Q: The target is a heavy metal sensor signal transduction histidine kinase from Candidatus Woykebacteria, or possibly one domain of it. Its sequence is: MKKLLIEWKHFDKEGETCSRCNETGVHIKQSIRELKTPLLKKGIEIQLRETKLTEDQMDKSNSLLFNGVPIEDVLNEVSVLRNTCNSCGDLTGNPCECRAVQTDNVTHDDIPKEIVKQAILSSIS

The starting design is a 64-residue minibinder: MELVEEIKLKDGRSVFLHKFKGRYYEFDIRENPDSNTSTYHLVDGKSKTEEEAREKIRKYLEEQ

This is the structural model for those sequences.
């Protein structure tokens, strides 16, 4: 049985995370639920690990890794940038930027489900 | 997504039952729910009712 370890790292303050991270988390779980059975039939077990980050680690928030490889290194067409995040600013009380994903010049403030699924499939090929 | 209940197990794991947008239920099992780093076990399948979800939780735990 081969394993795919998906690590999701996000800022958390007292049990709350920003809305963009929350949406990414939902997409990750949906992607895993949709792919779990087909991949198990191929001898691949998916494991999800969540790591809560502190405010001083904000620049790493919303990071997603596949067996230790960041999503932007798994998918050649994906790049990472930071942009203004109002939800994160509300939690910290300070101006805040969050990681966003860019594909074909389209910026996604959360990581879309289909991009997560592409990364999962690419990581096992 | 709304947390319905965290069900604490004797071995230190927890089952987290969630309701999504008022329409369906899903659960996951977390090995270290109070830690900064926790491992999730995600079960395939949506449930239309809380009762259906709790029955799936019971069956999953019996298979462990």
């Amino acid at each position: 049985m081969k394993k795919l370890l998906i690590e999701w790292k996000h800022f958390d303050k007292e049990g709350e995370t920003c809305s963009r991270c929350n949406e990414t988390g939902v997409h990750i779980k949906q992607s895993i639920r949709e792919l779990k059975t087909p991949l198990l039939k191929k001898g691949i077990e998916i494991q999800l690990r969540e790591t809560k980050l502190t405010e001083d680690q904000m620049d790493k928030s919303n990071s997603l890794l596949f067996n230790g490889v960041p999503i932007e290194d798994v998918l050649n067409e994906v790049s990472v940038l930071r942009n203004t995040c109002n939800s994160c600013g509300d939690l910290t009380g300070n101006p805040c930027e969050c990681r966003a994903v860019q594909t074909d010049n389209v910026t996604h403030d959360d990581i879309p489900k289909e991009i997560v699924k592409q990364a999962i499939l690419s990581s096992i090929s | 997504m709304e947390l319905v209940e965290e069900i604490k197990l004797k071995d230190g794991r927890s089952v987290f039952l969630h309701k999504f947008k008022g329409r369906y239920y899903e659960f996951d099992i977390r090995e270290n729910p109070d830690s900064n780093t926790s491992t999730y076990h995600l079960v395939d399948g949506k449930s239309k009712t809380e009762e259906e979800a709790r029955e799936k939780i019971r069956k999953y735990l019996e298979e462990q």

Where do they meet?

A: All structures and outcomes here are computed, and none has been tested experimentally. The site is a target strand and the helix beside it, both bearing positive side chains. The binder's fourth strand pairs with that strand: binder Ser38 and Tyr40 make backbone hydrogen bonds to target Glu50 and Leu48. The binder's third strand and the loop after its fourth face the helix, around target Lys29, Arg33 and Lys36.

Q: The first round is Thr37Glu + Leu42Asn in the binder. What happens?

A: Thr37, on the fourth strand, touches target Arg49 and hydrogen-bonds to Thr51, while Leu42, in the loop, rests against target Lys29, Ile32 and Arg33. The variant is predicted to bind much more weakly, with no reliable placement on the target. Polar asparagine probably covers the helix's nonpolar patch poorly, though either replacement could be responsible.

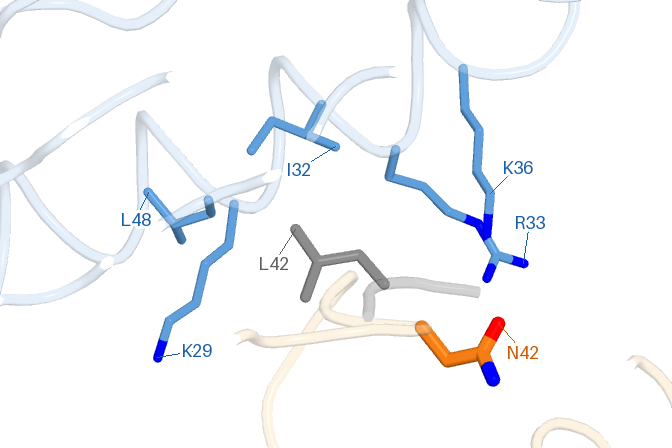
Leu42Asn, with the old side chain in gray, the new one in orange and target residues, including Lys29, Ile32 and Arg33, in blue. Here and below, any dashes link polar atoms that lie close in one sampled model; some don't hold up in repeat predictions, and the text doesn't count them.

Q: What about Thr37Asn + Tyr40Arg?

A: Thr37 lies against target Arg49. Tyr40 spans helix and strand, touching target Lys29, Leu48 and Glu50 and hydrogen-bonding to the last. The pair is computed to be strongly unfavorable, and no clear binding mode emerges. Trading an aromatic ring for a positive charge near target Lys29 is a plausible cause.

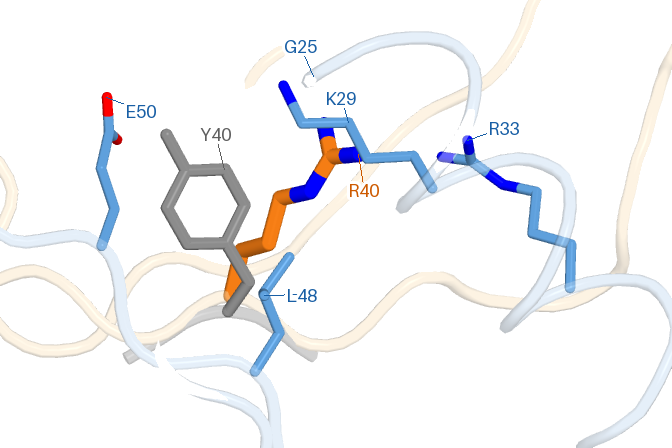
Tyr40Arg, overlaid on the earlier pose, with target Lys29, Leu48 and Glu50.

Q: And Pro33Leu + Val43Pro?

A: Pro33, on the third strand, has no steady target contact, and the loop backbone at Val43 hydrogen-bonds to target Arg33. This variant is predicted to bind more tightly and becomes the best design so far. Leu33 only grazes target Arg49, as Pro43 does target Arg33 and Lys36. However, binder Asp28 and Asp44 gain salt bridges to target Lys29 and Lys36, so the benefit may be indirect, perhaps through proline stiffening the loop.

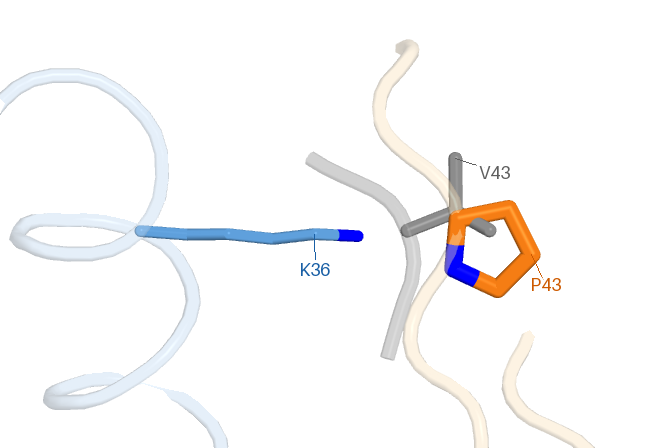
Val43Pro beside target Lys36.

Q: Building on that, what does Leu33Met + Tyr40Arg do?

A: Leu33 brushes target Arg49, and Tyr40 still sits among target Lys29, Leu48 and Glu50. The design is predicted to bind far more weakly, with no dependable pose. Both rounds containing Tyr40Arg fare alike, which casts suspicion on it without isolating it.

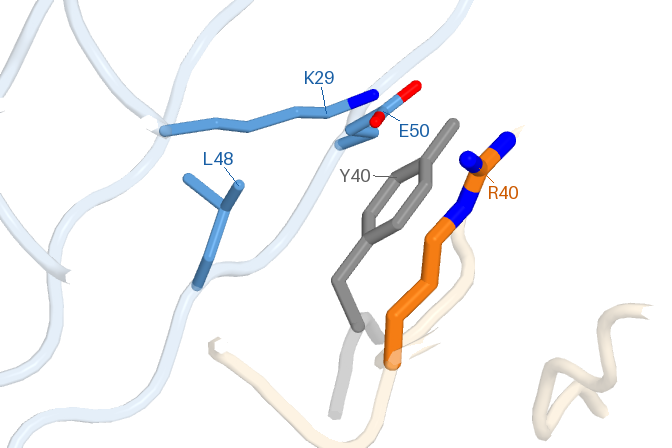
Tyr40Arg with target Lys29, Leu48 and Glu50.

Q: How does Ser38Asn + Tyr40Glu fare?

A: Both old residues pair with the target strand, at Glu50 and Leu48. The change is computed to be highly unfavorable, leaving the binder's position uncertain. With either charge at position 40 faring badly, the ring's packing is probably what is missed.

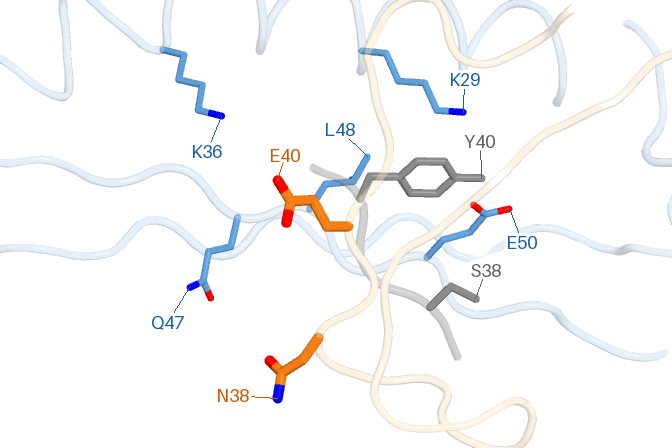
Ser38Asn + Tyr40Glu with target Lys29, Leu48 and Glu50.

Q: What comes of Glu26Lys + Leu42Trp + Pro43Trp?

A: Glu26, on the third strand, forms a salt bridge with target Arg33. Leu42 lies on the helix, and Pro43 skims it. The trio is predicted to bind much more weakly, and no convincing complex forms. Lysine may be repelled by the positive helix, and adjacent tryptophans may crowd the loop.

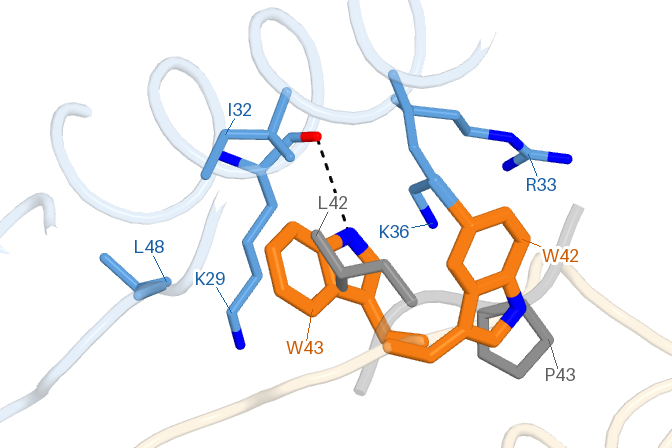
Leu42Trp + Pro43Trp with target Ile32, Arg33 and Lys36.

Q: And Glu26Met + Asn36Trp?

A: Glu26 pairs with target Arg33, and Asn36, just before the fourth strand, makes a backbone hydrogen bond to target Lys52. This round is computed to be strongly unfavorable. Without a trustworthy pose the cause is unclear, but methionine gives up the salt bridge and bulky tryptophan might disturb the strand pairing.

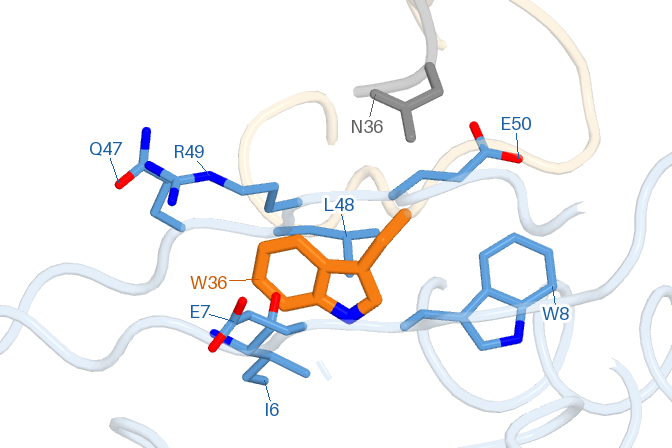
Asn36Trp, overlaid on the earlier pose, with target Trp8, Arg49 and Glu50.

Q: What about Glu26Lys + Thr37Asp?

A: The old residues touch target Arg33 and Arg49, respectively. The variant is predicted to bind far more weakly and cannot be placed reliably. Lysine again faces a positive charge, and aspartate, though it might attract target Arg49, generally suits strands less well than threonine. Either could hurt.

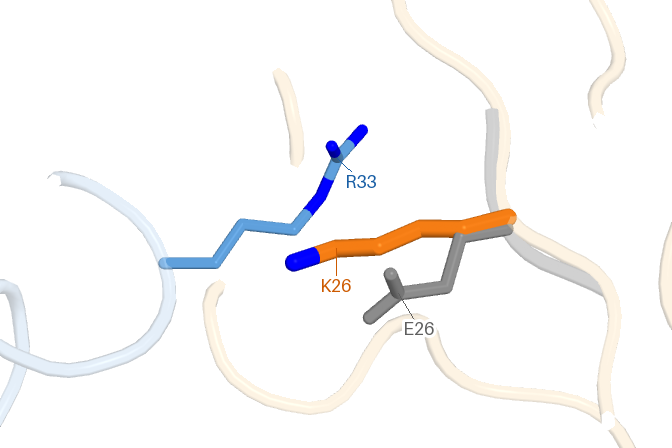
Glu26Lys, overlaid on the earlier pose, with target Arg33.

Q: How does Glu26Ile + Thr39Ile turn out?

A: Glu26 has its salt bridge to target Arg33, and Thr39, on the fourth strand, hydrogen-bonds to the backbone of target Leu48. The pair is computed to be favorable, and both replacements carry forward. Ile26 keeps contact with target Arg33 without the charge, and Ile39 rests on target Gln47. That salt bridge is therefore dispensable here. Isoleucine's branched, nonpolar side chain suits strands, which may outweigh the lost polar contacts.

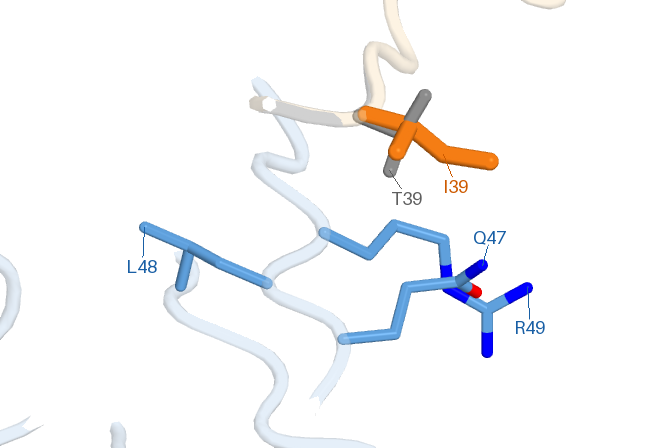
Thr39Ile with target Gln47, Leu48 and Arg49.

Q: From there, what does Asp28Trp + Ile39Tyr do?

A: Asp28, on the third strand, has a salt bridge to target Lys29, and Ile39 touches target Gln47. The result is predicted to bind much more weakly. The binder sits differently, with a backbone hydrogen bond between Trp28 and target Arg49, and Tyr39 just reaching target Lys52 and Leu53. The large rings may not fit the earlier arrangement.

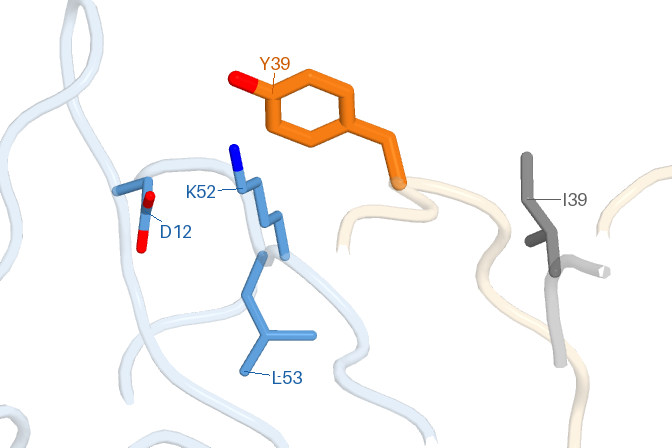
Ile39Tyr, with the old binder overlaid on the new pose, near target Asp12, Lys52 and Leu53.

Q: And Phe20Ile + Arg30Tyr + Leu33Phe?

A: Phe20, on the second strand, grazes target Gln30. On the third, Arg30 lies near the like charge of target Lys52, and Leu33 brushes target Arg49. The set is computed to be very unfavorable, with no settled pose. Such light contacts do not explain the result.

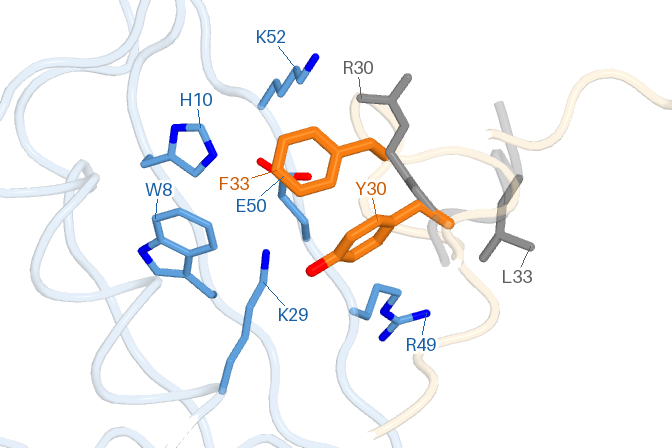
Arg30Tyr + Leu33Phe, overlaid on the earlier pose, with target Arg49, Glu50 and Lys52.

Q: What happens with Ile26Asp + Leu33Met + Leu42Tyr?

A: Ile26 touches target Arg33, Leu33 skims target Arg49, and Leu42 covers target Lys29, Ile32 and Arg33. This variant is predicted to bind much more tightly and becomes the best design so far.

The binder shifts. Asp26 forms a salt bridge with target Lys36, Tyr42 lies against target Ile32, Lys36 and Ile46, and Met33 has no steady contact. Binder Met1 and His18 now meet target Arg33, and binder Asp28 switches its salt bridge from target Lys29 to Arg33. The ring's reach from helix to strand and the new charge pair may together support this seating, but no replacement can be credited alone.

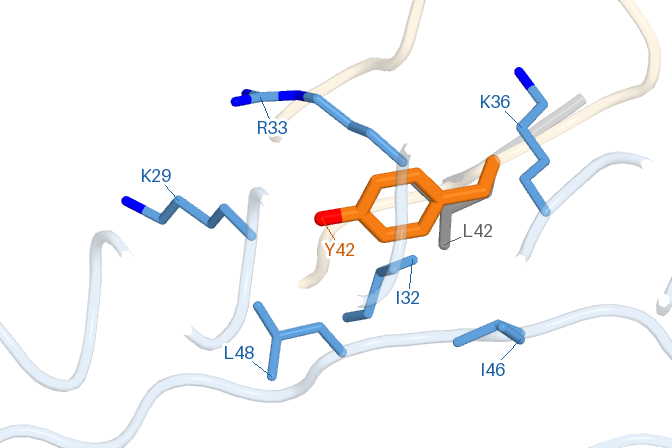
Leu42Tyr, with the old binder overlaid on the new pose, near target Ile32, Lys36 and Ile46.

Q: On that design, what about His18Phe + Tyr42Thr?

A: His18, on the second strand, touches and hydrogen-bonds to target Arg33, while Tyr42 spans target Ile32, Lys36 and Ile46. The pair is computed to be strongly unfavorable, and no reliable complex emerges. Phenylalanine's side chain cannot make that hydrogen bond, and threonine is probably too small to stand in for the ring.

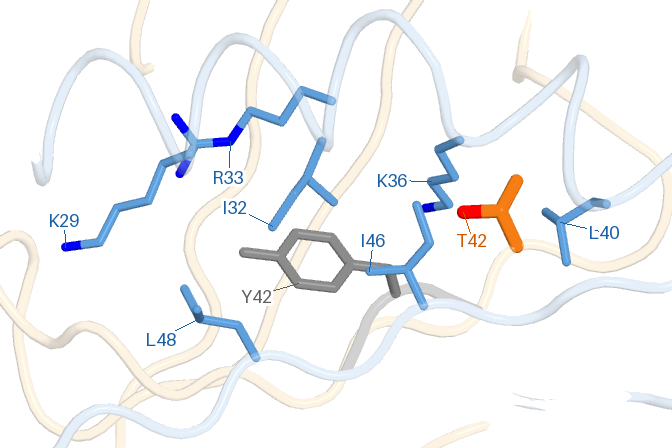
Tyr42Thr, overlaid on the earlier pose, with target Ile32, Lys36 and Ile46.

Q: And Ser38Tyr + Tyr42Phe + Asp44Ser?

A: Ser38 pairs with target Glu50, Tyr42 reaches across to target Ile46, and Asp44, in the loop, touches target Leu40. The variant is predicted to bind more weakly. Tyr38 keeps the backbone bond and Ser44 makes one to target Lys36, but Phe42 holds only target Ile32 and Lys36. Binder Met1 and His18 also lose their packing on the helix. Tyrosine's hydroxyl may help seat residue 42, though the other replacements cloud that reading.

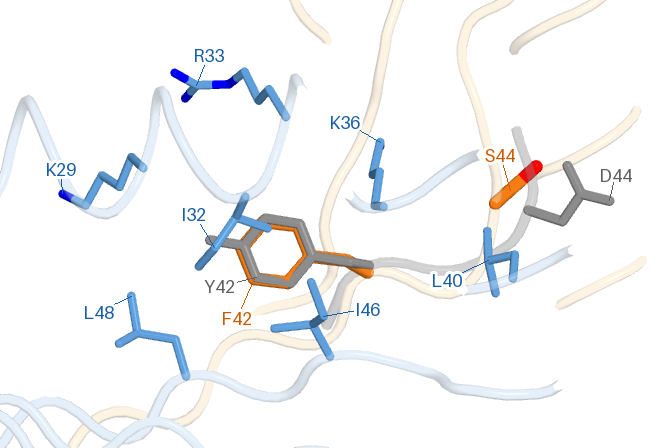
Tyr42Phe + Asp44Ser with target Ile32, Lys36, Leu40 and Ile46.

Q: How does Phe16Met + Ser38Glu + Ile39Leu fare?

A: Phe16, on the second strand, has no steady contact, Ser38 pairs with target Glu50, and Ile39 touches target Gln47 and Arg49. The round is computed to be unfavorable. Met16 makes no steady contact either, Glu38 keeps the backbone bond, and Leu39 retains only target Arg49. Despite new hydrogen bonds to the target strand, several helix contacts go, including binder Asp28's salt bridge. Leucine's different shape, or an acid near target Glu50, may contribute.

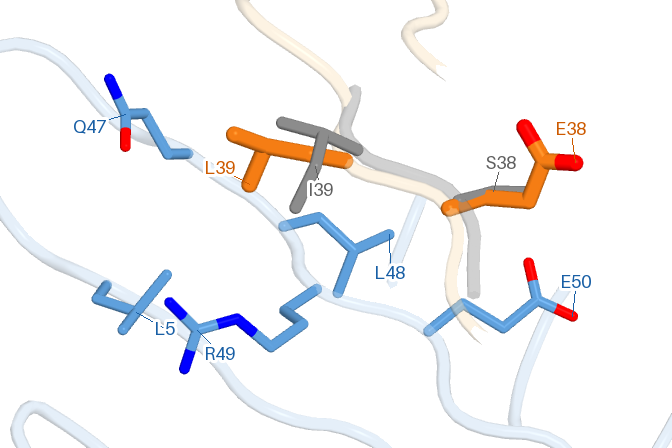
Ser38Glu + Ile39Leu with target Gln47, Arg49 and Glu50.

Q: What about Ile39Thr + Tyr42Leu, which restores two starting residues?

A: Ile39 lies on target Gln47 and Arg49, and Tyr42 on target Ile32, Lys36 and Ile46. The reversion is predicted to bind far more weakly, without a dependable pose. Residues that served earlier seem inadequate now, perhaps because the shifted seating relies on this packing.

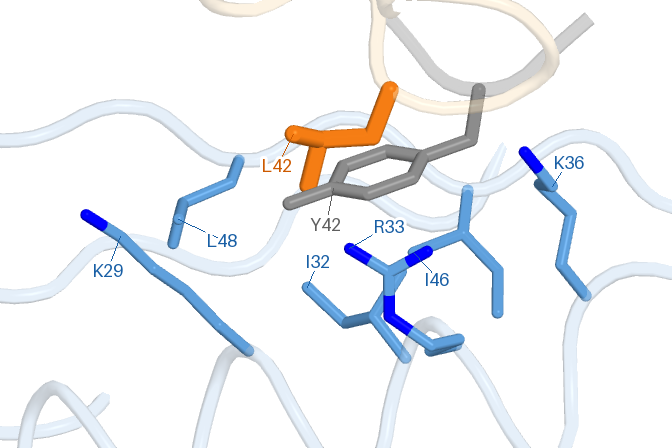
Tyr42Leu with target Ile32, Lys36 and Ile46.

Q: Which design is best overall?

A: The one from round twelve, which is predicted to bind much more tightly than the start. It carries Glu26Asp + Pro33Met + Thr39Ile + Leu42Tyr + Val43Pro: MELVEEIKLKDGRSVFLHKFKGRYYDFDIRENMDSNTSIYHYPDGKSKTEEEAREKIRKYLEEQ

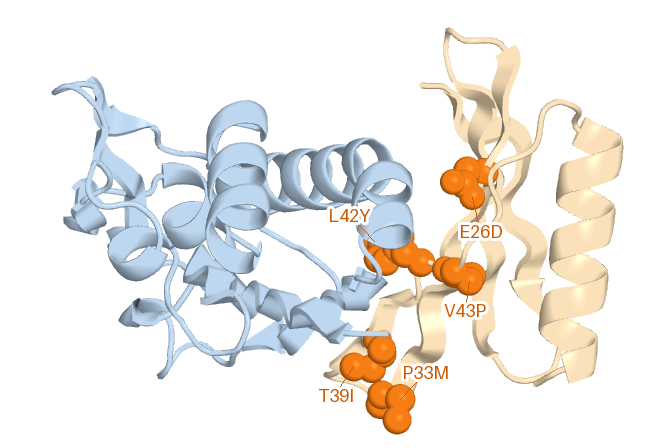
The whole final complex, with the target in pale blue, the binder in pale orange and side chains that differ from the start as orange spheres.

Q: So what does this target want from a binder?

A: The predictions favor backbone pairing with the target strand through binder positions 36, 38 and 40, with branched side chains between and beside them: threonine at 37 and isoleucine at 39. They favor tyrosines at 40 and 42, each linking the target's strand and helix. Facing the positive helix, they favor binder Asp26 opposite target Lys36, and binder Asp28 and His18 opposite target Arg33, although isoleucine also serves at 26 in the earlier pose.

Every round combines replacements, so these preferences are inferences. The predictions argue against a charge at binder position 40, lysine at 26, small polar residues at 42 and acids at 37. They also discourage tryptophan at 28, 36, 42 or 43, where added bulk may unseat the binder.